# Side-chain swaps in a nanobody against a Zona occludens toxin domain protein

The target is a Zona occludens toxin N-terminal domain-containing protein from Eubacteriaceae, and the sequence used may cover only one domain.

Target sequence: MISLICGENGTGKTKKIIEFANNALKTSKGQIVFIDIRGNSFSNLNREIRFINVKEFSVKGREKFLGFIKGLVAENYDIDKIYVDNLLDITNSTIYDLELIFQDLKEIEDKYQVHFVFSINCNREYLRDFIEENIVSII

The binder is a 116-residue nanobody (VHH), numbered sequentially rather than by an antibody scheme.

Starting design: QVQLVESGGGLVRTGGSLRLSCAASGSTLDILATKWYRQAPGLQREWIATILDDGSVNYASSVEGRFTGSRENEETVYLYLNNLEPEDTAVYYCEVIELQDLKSYWGQGTQVTVSS

Here is the predicted structure of the unmutated complex.
């Protein structure tokens, strides 16, 4: 199940997704991974969470991100949840591009039993049904 | 330990209305969002509406203007189904997303049947 946290820049999306990741440790049946591109989330994450700054690996763009995720889950079968801050920045995508990305990610969720939680920069205007159905929080 | 119960379904004529409810019970549960889905026989489950914790509601385009969601309290939401058509015949489900870890809980569903 893909879960989206939507909000404009400066609304506290990063704080909220960090809070969700830390809280998930209470009930997780496996490892929790947190991915960002800016690198400033590490100090606020519980030490049990695996932090990855994808900028260190030059992972930017849809294809590189999807390949990175596939490699990650293929190497580590114990991953329960993957949190990704600023998904649109990492994938170099607009909100309209997300449908294709989500098709691939839903296949990964089903095959590996992994749950994705994303933050995206969005305004509160009308979104396509595909995107809106995955929204769990608007900040 | 969380129990979700949908209710309010039934048989109604075309043009009629129903009020569905989704009630959560159990230990203290902070609800982030409640989502409504429906599934007609032989079809995939369809997202209908999301009621967020601040009471705001997002609707699928297929039902916008006819269906209205509202939050009664922390445990209960409603979905008002207006101007019903035979194509709205389905089992209606609620999904609750827990605030703490985004865990999902599902109800058993309530049948809505719209006759000509």
């Amino acid at each position: 199940m893909i879960s989206l946290i939507c909000g404009e820049n400066g609304t506290g999306k990063t704080k909220k997704i960090i809070e969700f990741a830390n809280n998930a440790l209470k009930t997780s049946k496996g490892q929790i991974v947190f991915i960002d591109i800016r690198g400033n989330s590490f100090s606020n994450l519980n030490r049990e969470i695996r932090f990855i700054n994808v900028k260190e690996f030059s992972v930017k763009g849809r294809e590189k991100f999807l390949g990175f995720i596939k490699g990650l889950v293929a190497e580590n079968y114990d991953i329960d949840k993957i949190y990704v801050d600023n998904l649109l920045d990492i994938t170099n995508s607009t909100i309209y591009d997300l449908e294709l990305i989500f098709q691939d990610l839903k296949e990964i969720e089903d095959k590996y039993q992994v749950h994705f939680v994303f933050s995206i920069n969005c305004n509160r205007e009308y979104l396509r049904d595909f995107i809106e159905e995955n929204i769990v929080s608007i900040i | 330990q969380v129990q979700l119960v949908e209710s309010g379904g039934g048989l109604v004529r075309t043009g009629g209305s129903l009020r569905l409810s989704c009630a959560a019970s159990g230990s203290t549960l902070d609800i982030l969002a409640t989502k409504w889905y429906r599934q007609a026989p032989g079809l995939q489950r369809e997202w209908i509406a999301t009621i967020l914790d601040d009471g705001s509601v997002n609707y699928a385009s297929s039902v916008e203007g006819r269906f209205t969601g509202s939050r009664e309290n922390e445990e209960t939401v409603y979905l008002y189904l207006n101007n019903l058509e035979p194509e709205d015949t389905a089992v209606y489900y609620c999904e609750v997303i827990e605030l703490q870890d985004l865990k999902s809980y599902w109800g058993q569903g309530t049948q809505v049947t719209v006759s000509s």

The site on the target spans a helix bearing Phe20, strands bearing Lys81 and Val117, a helix around Glu132, and the loop from Ile135 to Ile138. All structures and binding changes here come from computer prediction, not laboratory measurement. Each mutant is built on, and compared with, the best design so far, called the current lead.

## L52I

Is the L52I mutant, in CDR2, predicted to hold the target as well as the starting design?

Result: No, it is expected to hold less well. The binder's Leu52 rests against target Ile138. Isoleucine branches closer to the backbone and may fit differently, but the mutant's position on the target is too uncertain to establish a cause.

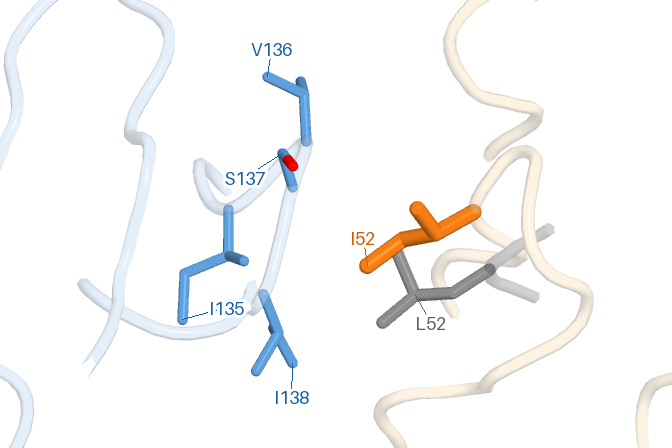
L52I beside target residues Ile135 to Ile138, with the old side chain gray, the new one orange and the target's residues blue. Throughout, dashed lines are the polar contacts of just the one model drawn; the text counts only contacts that most of the models share.

## Q100Y

Does Q100Y, in CDR3, show enhanced predicted affinity over the current lead?

Result: Yes, the model shows it enhanced, and this mutant becomes the lead. Gln100 only grazes the target's Phe20 helix, whereas tyrosine lies against Glu19, Phe20 and Asn23 and hydrogen-bonds to Glu19. A broad ring with a polar tip probably suits this partly greasy, partly polar surface.

Nearby, binder Asp101 gains a salt bridge to target Lys81, and binder Leu102 reaches target His115. Binder Ile97 and Asp101 lose their packing on target Val136 and Ala24, respectively.

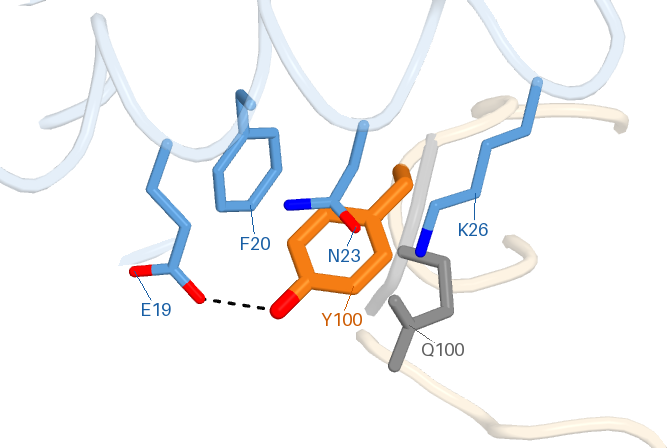
Q100Y with target Glu19, Phe20, Asn23 and Lys26.

## N58D

Is N58D, in CDR2, computed to be a gain-of-affinity swap?

Result: No, predicted affinity drops sharply. Asn58 hydrogen-bonds to target Arg124 and leans on Glu132. Aspartate forms a salt bridge with Arg124, but the nanobody shifts. Despite some new contacts, binder Leu32 leaves target Val136, and binder Lys35 and Trp47 leave target Glu133. A negative charge may sit poorly so near Glu132.

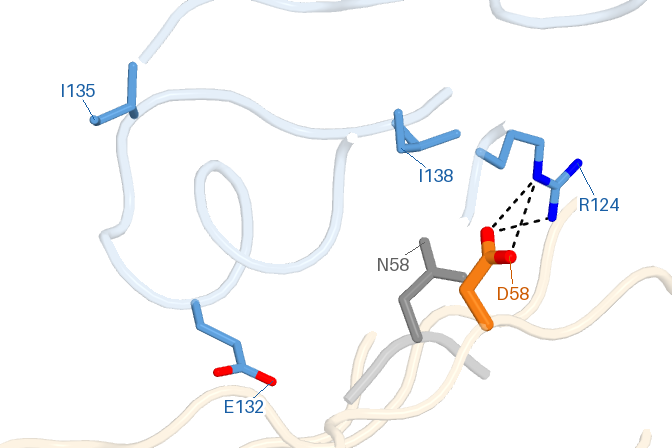
N58D with target Arg124, Glu132, Ile135 and Ile138.

## D101Q

Should the CDR3 mutant D101Q be expected to keep, gain or lose binding?

Result: It is predicted to lose a great deal. Asp101 hydrogen-bonds to target Thr27 and engages Lys81 through both a backbone hydrogen bond and a salt bridge. Glutamine bonds to Thr27 and the backbone of Ala24 but loses both links to Lys81. The longer side chain may draw the loop away from that lysine.

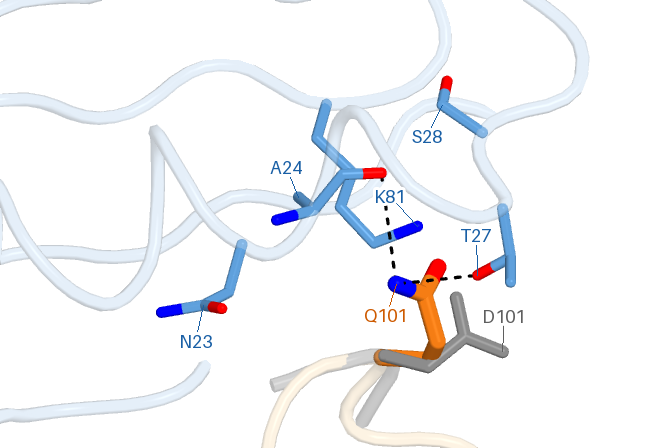
D101Q with target Asn23, Ala24, Thr27, Ser28 and Lys81.

## Y100K

With Y100K in CDR3, does the modelled nanobody still grip the target as well?

Result: No, its predicted grip is far weaker. Lysine keeps only the contact with target Asn23, giving up tyrosine's hold on Glu19 and Phe20. Binder Ile97 regains target Val136, but the salt bridge from binder Asp101 to target Lys81 disappears. A slender, charged chain apparently cannot replace the ring, even with an acidic neighbor available.

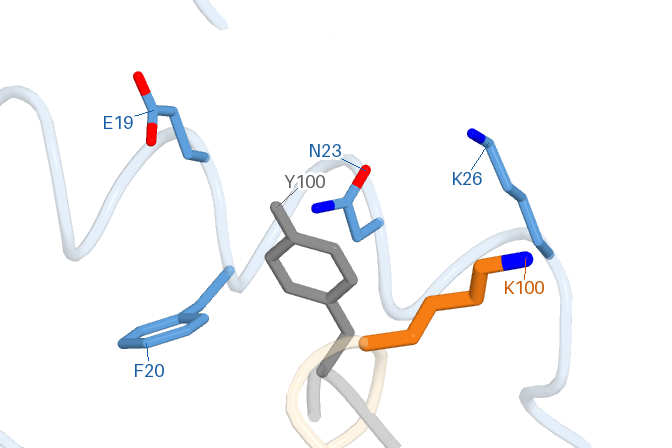
Y100K with target Glu19, Phe20, Asn23 and Lys26.

## T50L

Does the CDR2 swap T50L enhance computed affinity over the current lead?

Result: No, predicted affinity is diminished. Thr50 only brushes target Ile135, and leucine packs against it. However, binder Leu52 loses target Val136, and binder Tyr100 loses target Glu19. The added bulk may unsettle the wider interface.

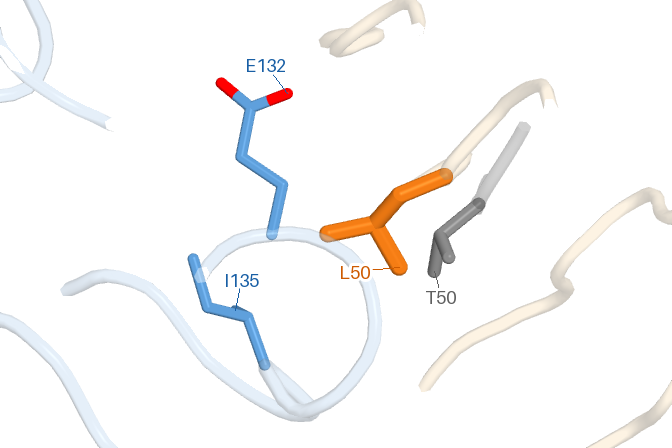
T50L with target Glu132 and Ile135.

## E98F

Is E98F, in CDR3, a swap that raises affinity in the model?

Result: No, it lowers predicted affinity. Neither glutamate nor phenylalanine makes lasting contact with the target. Binder Leu99 gains packing on target Phe20, while binder Asp101 loses its hydrogen bond to target Thr27 and its salt bridge to Lys81. The effect is probably indirect, through the loop's shape.

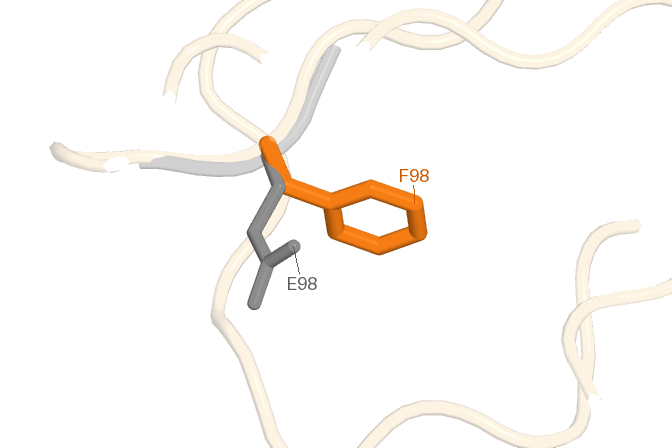
E98F, with no target residue near enough to draw.

## N58L

Is the CDR2 mutant N58L expected to keep, gain or lose binding?

Result: It is expected to gain binding, and it becomes the lead, carrying Q100Y with it. Leucine gives up asparagine's contacts with target Arg124 and Glu132 and settles against Ile135 and Ile138. Covering these greasy side chains appears to be worth more than a polar link to Arg124.

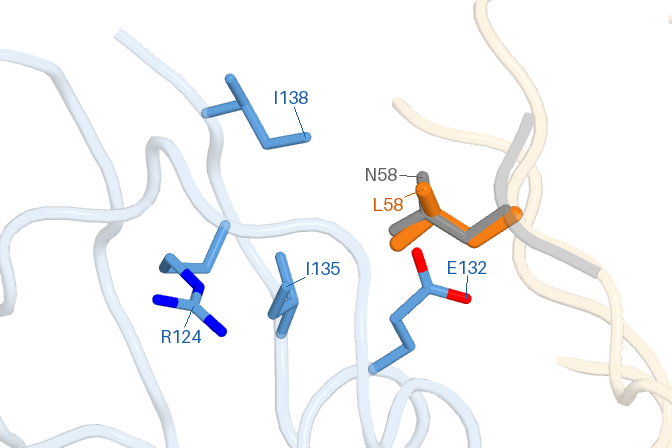
N58L with target Arg124, Glu132, Ile135 and Ile138.

## L102M

Is the CDR3 mutant L102M predicted to hold on as well as the current lead?

Result: No, it holds less well in the model. Leu102 nestles against target Phe20, His115 and Val117. Methionine loses His115, and binder Tyr100 lets go of target Glu19. Leucine's compact, branched shape may brace this loop better than a flexible chain.

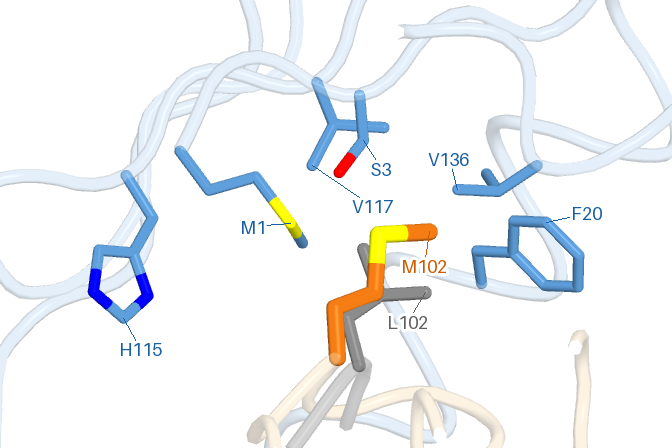
L102M with target Met1, Ser3, Phe20, His115, Val117 and Val136.

## D101N

Does D101N, in CDR3, bring enhanced predicted affinity?

Result: No, computed affinity is comparable, so the lead stays. In this lead, Asp101's only steady contact is its backbone hydrogen bond to target Lys81, which asparagine preserves. Together with D101Q, this suggests that a short side chain matters more than charge, although the two swaps start from different leads.

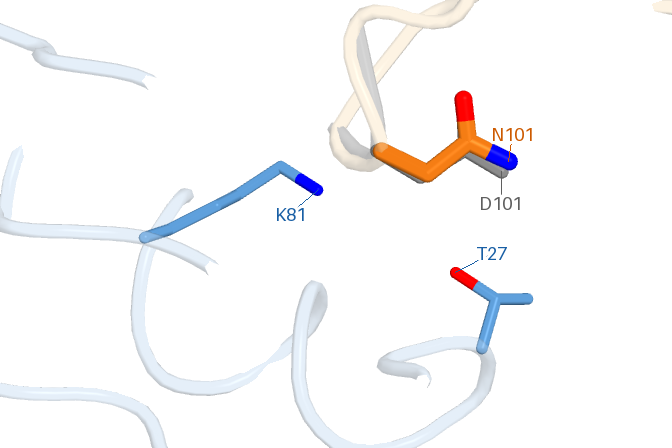
D101N with target Thr27 and Lys81.

## L32M

Is L32M, in CDR1, predicted to be an affinity-raising swap?

Result: No, it greatly reduces modelled affinity. Both leucine and methionine lie against target Phe20 and Val136, so the contacts do not explain the drop. Leucine's exact shape may matter where the helix and loop meet.

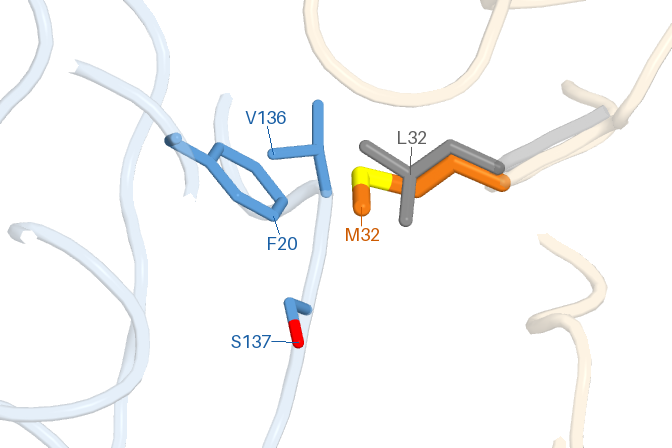
L32M with target Phe20, Val136 and Ser137.

## L58F

What is expected of L58F in CDR2: binding kept, gained or lost?

Result: The prediction is a loss. Phenylalanine keeps leucine's contacts with target Ile135 and Ile138 and adds Leu127 and Glu132. Binder Thr50 and Leu52 also gain contacts, but binder Leu102 loses target Val117. The larger ring may improve local packing at the expense of the CDR3 side.

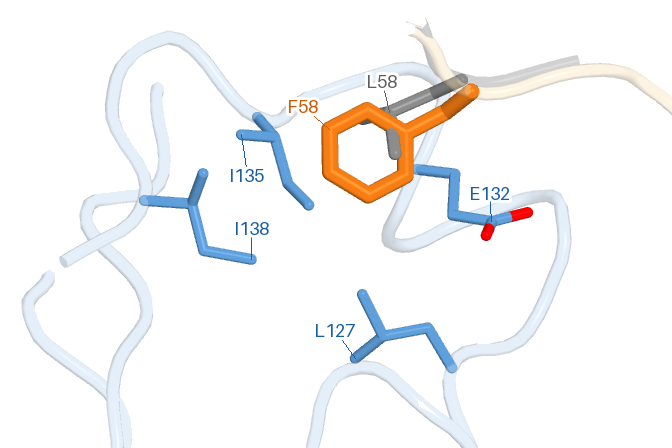
L58F with target Leu127, Glu132, Ile135 and Ile138.

## T50I

Does the CDR2 mutant T50I hold the target just as well in the model?

Result: No, it is predicted to hold far less well. Like threonine, isoleucine only skims target Ile135, and it also brushes Val136. Meanwhile, binder Leu52 loses Val136 and binder Leu58 loses Ile135. As with T50L, a bigger, greasier residue seems to crowd out its neighbors.

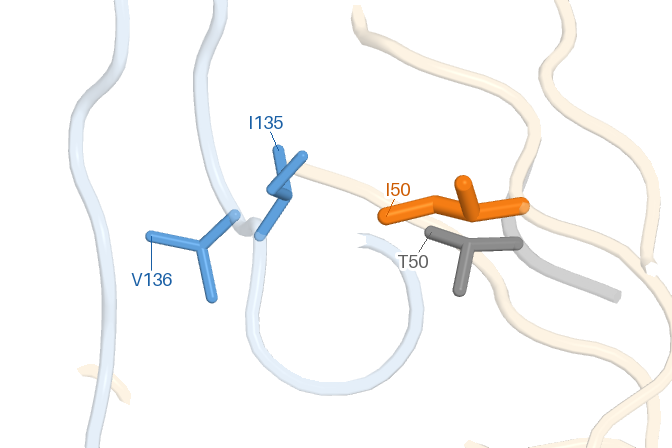
T50I with target Ile135 and Val136.

## Y59K

Is Y59K, in CDR2, computed to enhance affinity over the current lead?

Result: No, predicted affinity is about the same, and the swap is not kept. Tyrosine and lysine both make only glancing contact with target Asp129 and Glu132. The new positive charge forms no salt bridge with either, which probably explains why so little changes.

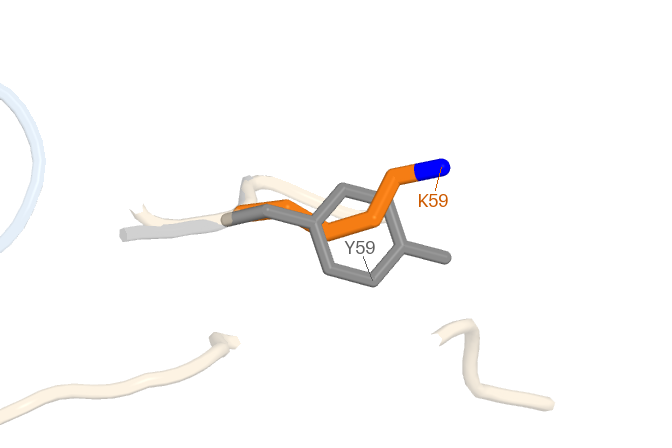
Y59K, with no target residue close enough to show.

## L32F

Does the CDR1 swap L32F give a gain in predicted affinity?

Result: No, computed affinity falls steeply. Phenylalanine keeps leucine's contacts with target Phe20 and Val136 and adds Ser137, so no lost contact accounts for the result. With methionine also faring poorly, the spot seems to select for leucine's shape rather than greasiness alone.

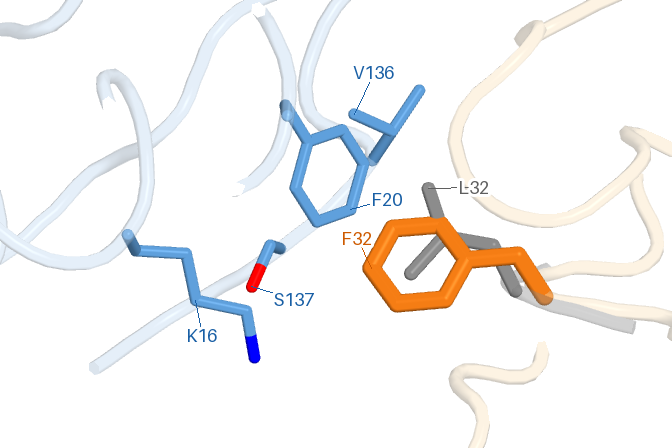
L32F with target Lys16, Phe20, Val136 and Ser137.

## The resulting design

The best design overall is Q100Y+N58L. It is predicted to bind far better than the starting design, and its interface is modelled with confidence.

Final sequence: QVQLVESGGGLVRTGGSLRLSCAASGSTLDILATKWYRQAPGLQREWIATILDDGSVLYASSVEGRFTGSRENEETVYLYLNNLEPEDTAVYYCEVIELYDLKSYWGQGTQVTVSS

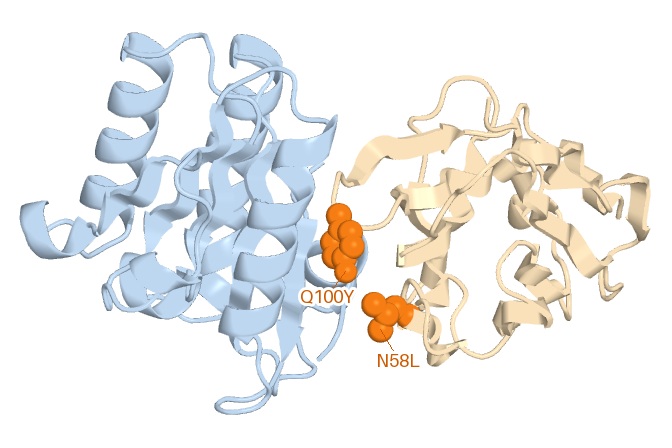
The whole final complex, with the target pale blue, the binder pale orange and the side chains that differ from the start as orange spheres.

## What this target wants from a binder

The predictions favor well-fitted hydrophobic cover on two patches. Around target Phe20, binder Leu32, Leu99, Tyr100 and Leu102 carry the interface. Position 100 does best with tyrosine, whose ring lies along the helix while it hydrogen-bonds to Glu19, and positions 32 and 102 prefer leucine to the alternatives tried. On the target's Ile135 to Ile138 loop, the predictions favor leucine at binder positions 52 and 58, with a small threonine at 50.

Polar contacts border these patches. Binder position 101 bonds through its backbone to target Lys81 and accepts a short aspartate or asparagine. Binder Lys35 bonds to the backbone of target Glu133, Ser61 bonds to Asp129, and Trp47 lies on that acidic helix, though these three binder residues are untested. Position 59 tolerates tyrosine or lysine.

The predictions argue against extra bulk at binder position 50, aspartate or phenylalanine at 58, lysine at 100, glutamine at 101, and phenylalanine at 98. A new contact or salt bridge is no assurance of better predicted binding, especially when it comes with losses elsewhere in the interface.